Scientist: The target is a phospholipase A2 from Echinozoa: MKMIILFLLVGSASFTSSLRARRSVIQFGQMIECVTPLSALTDYNGYGCWCGYGGTGTPLDGTDRCCKTHDECYNALKDSGTCSSWNQIYSESYSFSCYNCDTPSFAISCGSGTSCAVGLCQCDKTAAECFSGETFNSAYRNYNKNNC

The starting design is a 94-residue minibinder: MEDALDFLEVIVDNVLDIDDEEEAKEILKFISGLHAKKAIEKLSPEEREEFKEYIKEIIEYLDEKQAEKFKKAVKLMFENIGIEIDEELKEILS

Computed backbone of the complex, before any changes:
Amino acid sequence: MKMIILFLLVGSASFTSSLRARRSVIQFGQMIECVTPLSALTDYNGYGCWCGYGGTGTPLDGTDRCCKTHDECYNALKDSGTCSSWNQIYSESYSFSCYNCDTPSFAISCGSGTSCAVGLCQCDKTAAECFSGETFNSAYRNYNKNNC
Amino acid sequence: MEDALDFLEVIVDNVLDIDDEEEAKEILKFISGLHAKKAIEKLSPEEREEFKEYIKEIIEYLDEKQAEKFKKAVKLMFENIGIEIDEELKEILS
Repeated sequence: MKMIILFLLVGSASFTSSLRARRSVIQFGQMIECVTPLSALTDYNGYGCWCGYGGTGTPLDGTDRCCKTHDECYNALKDSGTCSSWNQIYSESYSFSCYNCDTPSFAISCGSGTSCAVGLCQCDKTAAECFSGETFNSAYRNYNKNNC
Repeated sequence: MEDALDFLEVIVDNVLDIDDEEEAKEILKFISGLHAKKAIEKLSPEEREEFKEYIKEIIEYLDEKQAEKFKKAVKLMFENIGIEIDEELKEILS
């Protein structure tokens, strides 16, 4: 068991370093930056009680509810077996296109792929669209999670 | 236990190859959310001891540069999910 897990970790690390730009974590950020004037890393990551790290308490506002729903979307993929592991969820790349970025006429289209990739793309698309329809409260940027 | 080990694998696959330290910390924040917290919280005392052994094995396998990045990332993950690490794990990650 230990040696098998270690082999998987080593193989994955070598492979993923050449594929880093295509991972779903990066792709989600690209969606957010298409449909909002904000940055995934500097604005949403750490927002409220549910965006990025944290994940407890009552969501502070609509933006925070988007993040809670996104967390639940990933959980559903894992629980259904659509995605087989948390590593697959955070690492699997998917096919998507963004149109009319930075305009009210934006669109995100998820392409074909494995059932996990299609599911991940749908979770991320829904969250990005949710953000675009909610108010961003700068007081909740990098929110103190102890208040959740 | 499988879920907790998944998150060690997530760190190896998504964080160790990032040269920019601030970018690595931001990716790690995204990874260190609800699901990482739940995975760690549900470990039994016996599973927590096994989890520390897996961390030691990964550190021994990685080269010195990647091992140092891994230790820092695991420590930061525990901070982000709000779970105190015991003295043995502090020494392993030191």

Where does it sit?

Colleague: Binder helix 1 lies along target W86, N87 and Y90 and reaches R23. Helices 2 and 3 cover target V25, F28, N45 and the loop around Y53, while helix 4 meets the target's N-terminal stretch. Every structure and binding effect here is computed, with nothing measured.

Scientist: The first candidate is N14V/F30L. Binder N14 hydrogen-bonds to target R23 and S91, and F30 packs against target V25, F28, H70 and Y90. Does it gain or lose predicted affinity?

Colleague: It loses a great deal, and no reliable pose emerges. Valine cannot make those side-chain hydrogen bonds and leucine is smaller than the ring, so either could be responsible.

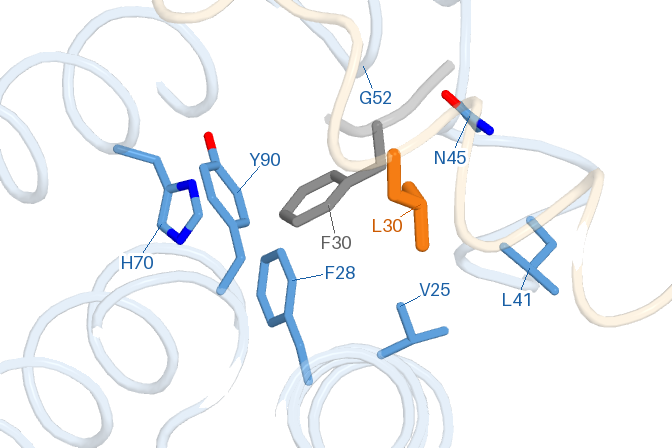
F30L near target V25, F28, H70 and Y90, with the old side chain gray, the new one orange and target residues blue. Dashes in these pictures mark polar contacts in a single prediction; the text counts only contacts that most of the models share.

Scientist: Next is L34K/Y61G. Binder L34 rests on target G55, and Y61 on target L6 and V10. Should I expect a boost?

Colleague: No, expect a decline. Binder K34 adds target W50, but G61 holds no steady contact and F30 loses target H70. Glycine may cost both packing and helix stability, though the lysine could share the blame.

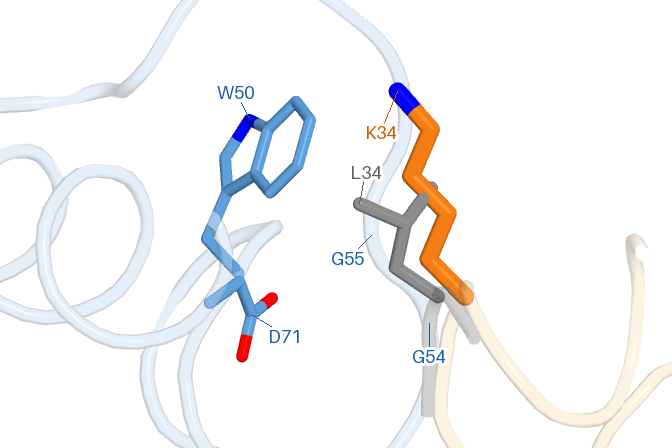
L34K beside target W50, G54, G55 and D71.

Scientist: Consider E9A/I27V. Binder E9 touches target L9 and N87, and I27 touches target V25. Does modelled binding survive intact?

Colleague: Yes, it is about unchanged. Binder A9 keeps target N87, while V27 only grazes V25. The trimmed atoms apparently contribute little. The starting design remains the running best.

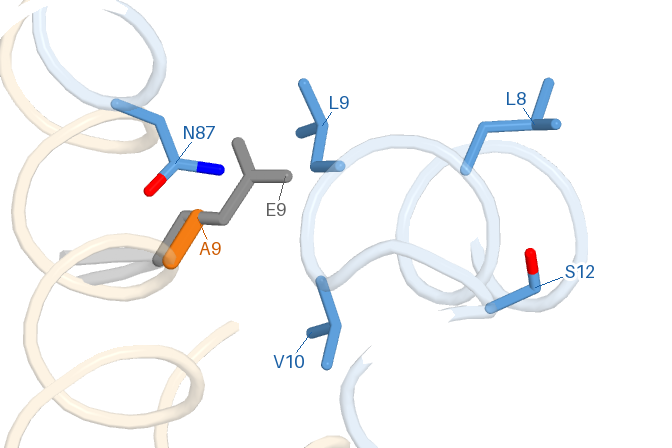
E9A near target L9 and N87.

Scientist: In V12A/N14Q/L34K, binder V12 starts against target A13, N14 bonded to R23 and S91, and L34 on G55. Is predicted binding preserved, improved or reduced?

Colleague: Sharply reduced. Binder A12 loses its contact. Q14 keeps target S91 but trades R23 for the A21 backbone, and K34 adds target W50 and a backbone bond to G54. The longer amide may fit poorly, but these contacts don't single out a cause.

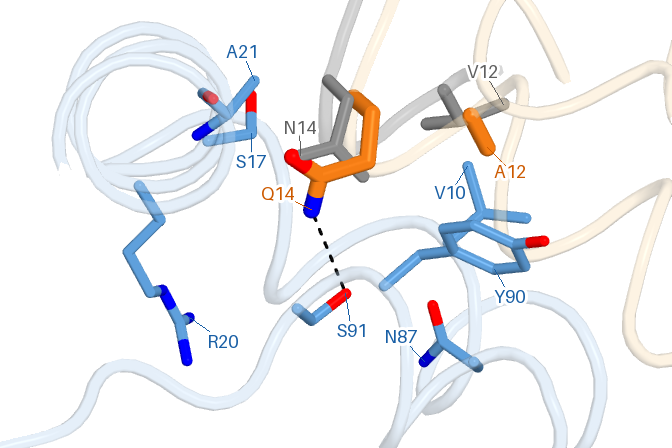
N14Q and V12A near target R20, A21, N87 and S91.

Scientist: Now E23Q/E26Q. Binder E23 has no steady partner, while E26 packs against target L41 and hydrogen-bonds to N45. Is this predicted to be a worse binder than the running best?

Colleague: No, about the same. Binder Q26 keeps those contacts, and Q23 brushes target I26 and L41. An amide can hydrogen-bond too, so the charge at binder position 26 seems dispensable.

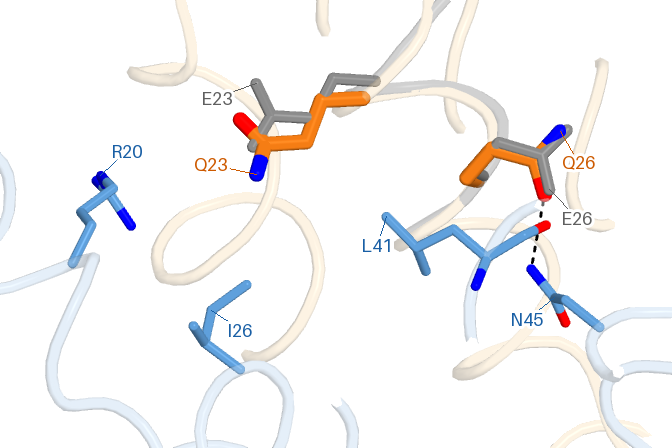
E26Q and E23Q near target R20, I26, L41 and N45.

Scientist: Take D3V/E9T/G33F. Binder D3 forms a salt bridge with target K78 and touches W86, E9 meets target L9 and N87, and G33 skims target G52, Y53 and G54. Is affinity predicted to rise or fall?

Colleague: It falls steeply. Binder T9 hydrogen-bonds to target N87, but V3 loses the salt bridge and F33 finds no steady partner. Binder F30 also loses target H70 and Y90, and H35 its bond to target D71. Bulk at position 33 may disturb that neighborhood, on top of the lost charge pair.

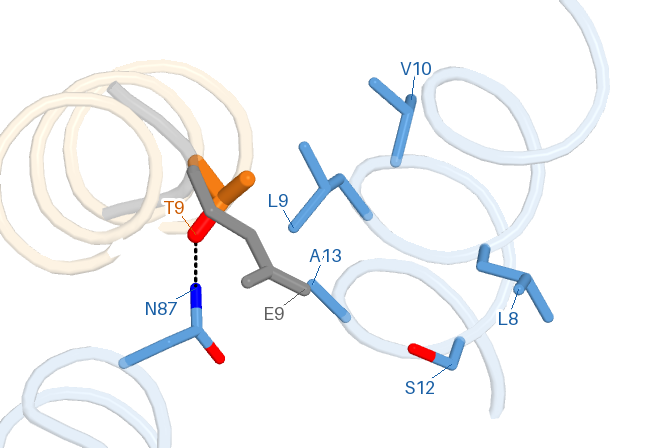
E9T near target L9, S12 and N87.

Scientist: What about Y61Q/L62F? Binder Y61 lies against target L6 and V10, and L62 has no steady contact. Should I expect stronger binding?

Colleague: Yes, a boost is predicted, and this becomes the running best. Binder Q61 keeps target V10 and F62 reaches A13, although F30 loses target H70. The new ring may add hydrophobic packing, while glutamine suits a helix better than the earlier glycine. Neither edit is tested alone.

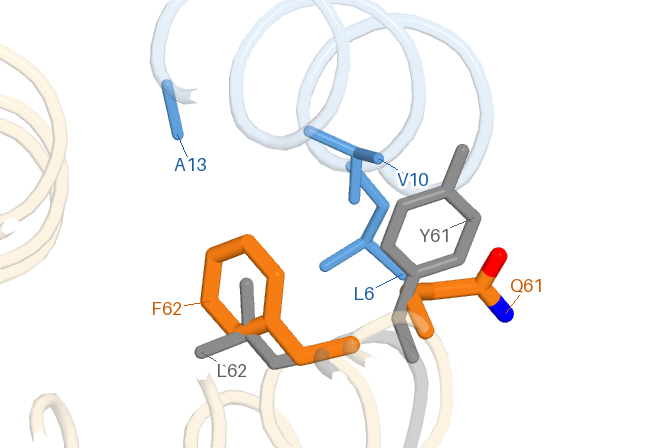
Y61Q and L62F beside target L6, V10 and A13.

Scientist: On that background comes V10I/E23Q/F30G. Binder V10 touches target N87 and Y90, E23 now pairs with target R20, and F30 sits against target V25, F28 and Y90. Does binding hold up in the model?

Colleague: No, it weakens greatly. Binder I10 adds target W86, but Q23 loses the salt bridge, G30 hardly touches anything, and D17 loses its bridge to target R23. Removing the whole side chain at position 30 probably leaves a hydrophobic hollow empty, though the other edits may contribute.

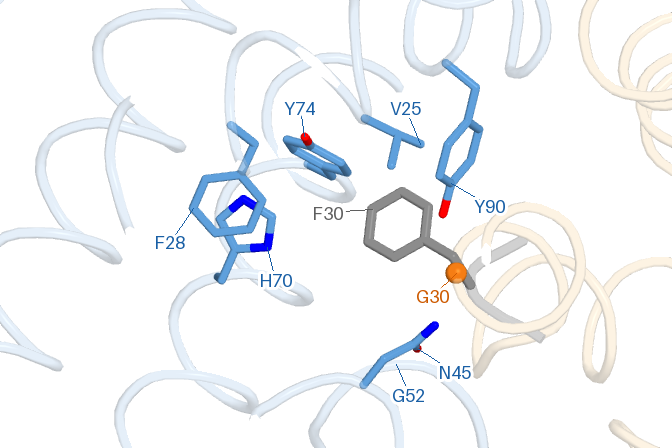
F30G near target V25, F28 and Y90.

Scientist: Then E23Y/L34I/Y54R. Binder E23 pairs with target R20, L34 touches G55, and Y54 touches K2. Is the predicted interaction preserved, improved or reduced?

Colleague: Improved, so all three edits join the running best. Binder Y23 packs against target L41, I34 spans target W50, G55 and D71, and R54 has no steady partner. The added nonpolar packing plausibly outweighs the lost salt bridge and N-terminal contacts, but the credit is shared.

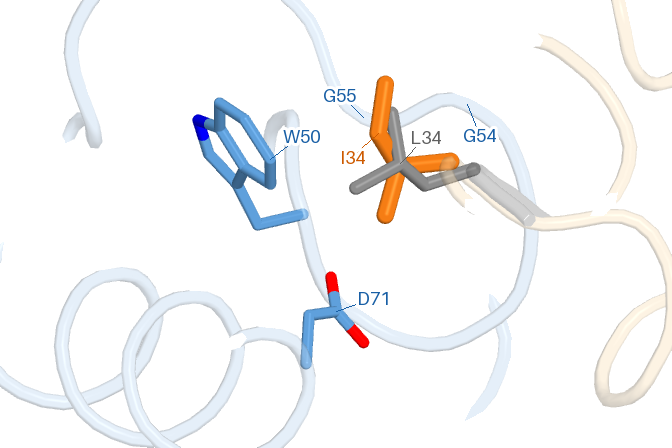
L34I beside target W50, G55 and D71.

Scientist: In F7V/D17P, binder F7 starts against target W86 and Y90, and D17 forms a salt bridge with target R23. Does the model make this a worse binder?

Colleague: Yes, much worse, and the pose shifts. Binder V7 has no steady contact, and P17 only grazes target S17 and R20. Valine is probably too short to reach the two aromatic rings, and proline may also constrain the loop.

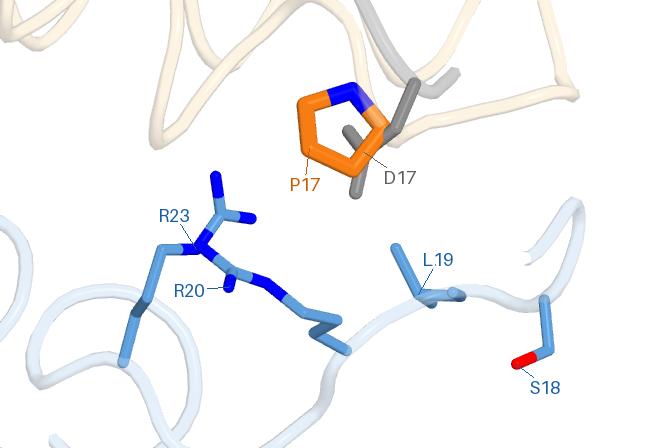
D17P near target L19, R20 and R23.

Scientist: Consider F7I/F30M. Both binder rings touch target Y90, with F7 also on W86 and F30 on V25 and F28. Is there a gain or loss in computed affinity?

Colleague: A large loss. Binder I7 retains only target W86, M30 touches V25 and N45, and binder K29 loses its backbone bond to target Y53. Neither replacement reaches target Y90, suggesting that greasiness alone cannot replace both rings.

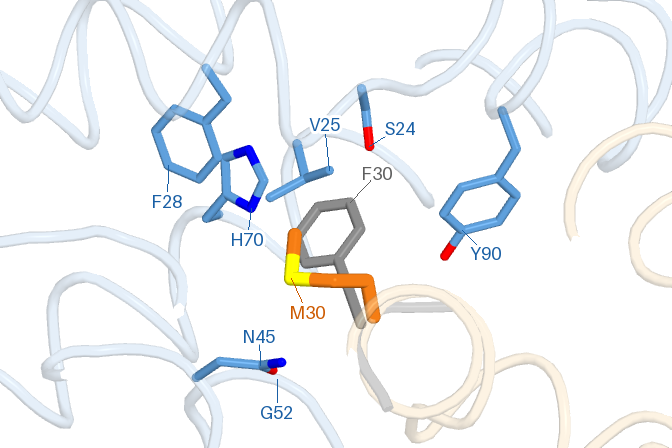
F30M near target V25, F28, N45 and Y90.

Scientist: Next, F7Y/D20Y/K37I. Binder F7 packs against target W86 and Y90, while D20 just brushes target M1 and K37 brushes T56. Should I expect a boost?

Colleague: No, expect a steep decline. The pose moves, and none of the new residues holds a steady contact. Tyrosine's hydroxyl may not fit where the phenylalanine sits, though the other edits cloud that inference.

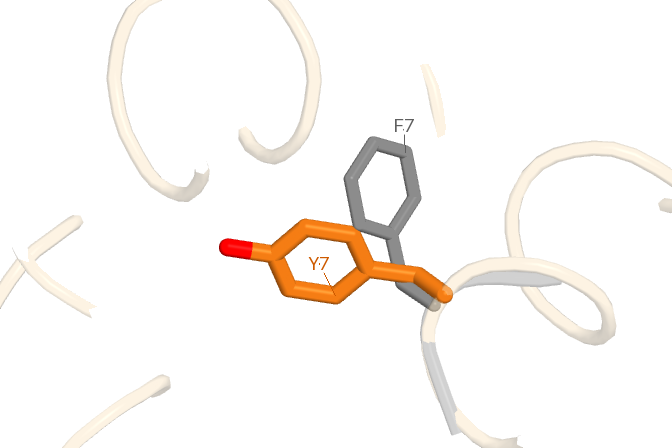
F7Y, with the old binder laid onto the new pose and no target residue close enough to draw.

Scientist: With E9R/I27A/N80Q, binder E9 starts on target N87, I27 now has no steady partner, and N80 lies on target Y53. Does predicted binding come through intact?

Colleague: No, it weakens. Yet binder R9 and Q80 keep the same partners and A27 still has none, so the contacts don't explain the loss.

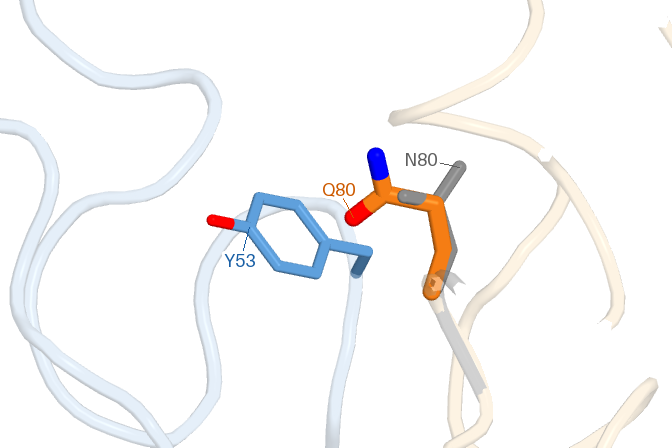
N80Q beside target Y53.

Scientist: Now D17S/F30M. Binder D17 pairs with target R23, and F30 touches target V25, F28 and Y90. Is modelled binding preserved, improved or reduced?

Colleague: Roughly preserved, and the running best stays. Binder S17 touches target R20, and M30 keeps only V25. The salt bridge seems optional, and methionine may fill enough of the hollow. That points to F7I as the likelier cause of the F7I/F30M loss, unless serine compensates here.

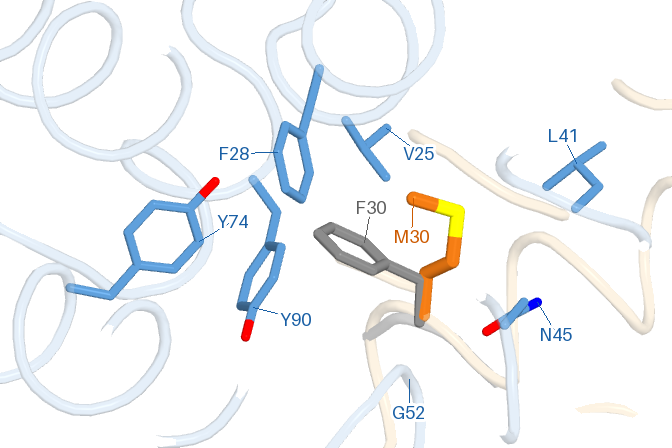
F30M near target V25, F28 and Y90.

Scientist: Take F7M/D17F/Y23H. Binder F7 rests on target W86 and Y90, D17 pairs with R23, and Y23 lies on L41. Is it predicted to bind worse than the running best?

Colleague: Yes, far worse, with a shifted pose. Binder M7 keeps only target W86, F17 has no steady partner, and H23 scarcely reaches L41. Position 7 again loses target Y90, a plausible common cause, though the other edits shed contacts too.

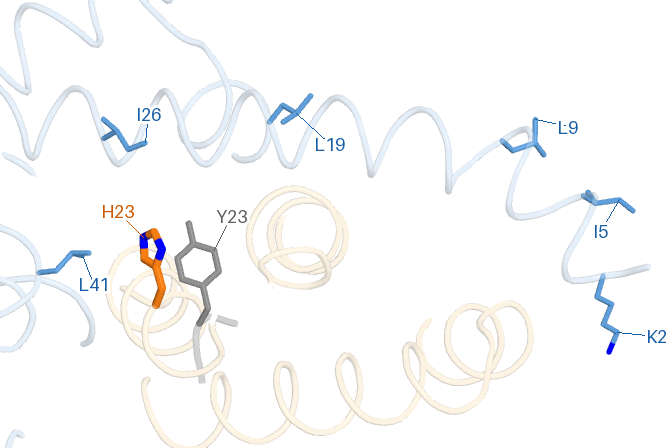
Y23H near target L19, I26 and L41.

Scientist: In V10I/G33V, binder V10 starts against target N87 and Y90, and G33 skims the target loop from G52 to G54. Does predicted affinity go up or down?

Colleague: Far down. Binder I10 adds target W86 and V33 reaches Y90, while binder D6 loses target S85 and E9 loses N87. Extra bulk may crowd a snug interface. Both positions also grew in earlier losing candidates, but neither is isolated.

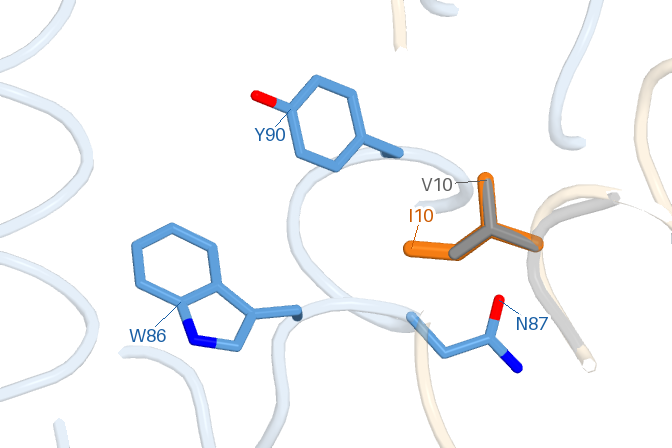
V10I near target W86, N87 and Y90, with the old binder laid onto the new pose.

Scientist: Which design is best overall?

Colleague: E23Y/L34I/Y54R/Y61Q/L62F, which has a confidently modelled interface and is predicted to bind better than the start: MEDALDFLEVIVDNVLDIDDEEYAKEILKFISGIHAKKAIEKLSPEEREEFKERIKEIIEQFDEKQAEKFKKAVKLMFENIGIEIDEELKEILS

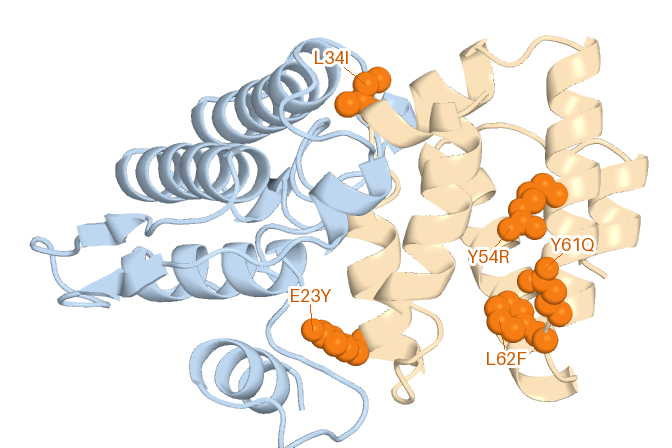
The whole final complex, with the target pale blue, the binder pale orange and side chains that differ from the start as orange spheres.

Scientist: So what does this target want from a binder?

Colleague: The predictions favor a close hydrophobic fit around target W86 and Y90. Keep phenylalanine at binder position 7, since every candidate replacing it fares far worse, albeit alongside other edits. Position 30 suits a large nonpolar side chain against target V25, with methionine tolerated in one setting. Binder Y23 on target L41 and I34 on target W50 and G55 belong to one favorable set of edits, and Q61 with F62 to the other.

Around that core, the modelled interface uses binder D3 to pair with target K78, N14 to hydrogen-bond to target S91, position 26 to target N45, and H35 to the target D71 backbone. The charges at binder positions 9, 17 and 26 look dispensable. The predictions argue against enlarging binder V10 or G33, replacing N14, stripping position 30 to glycine, or putting lysine at 34, though each warning rests on combined edits.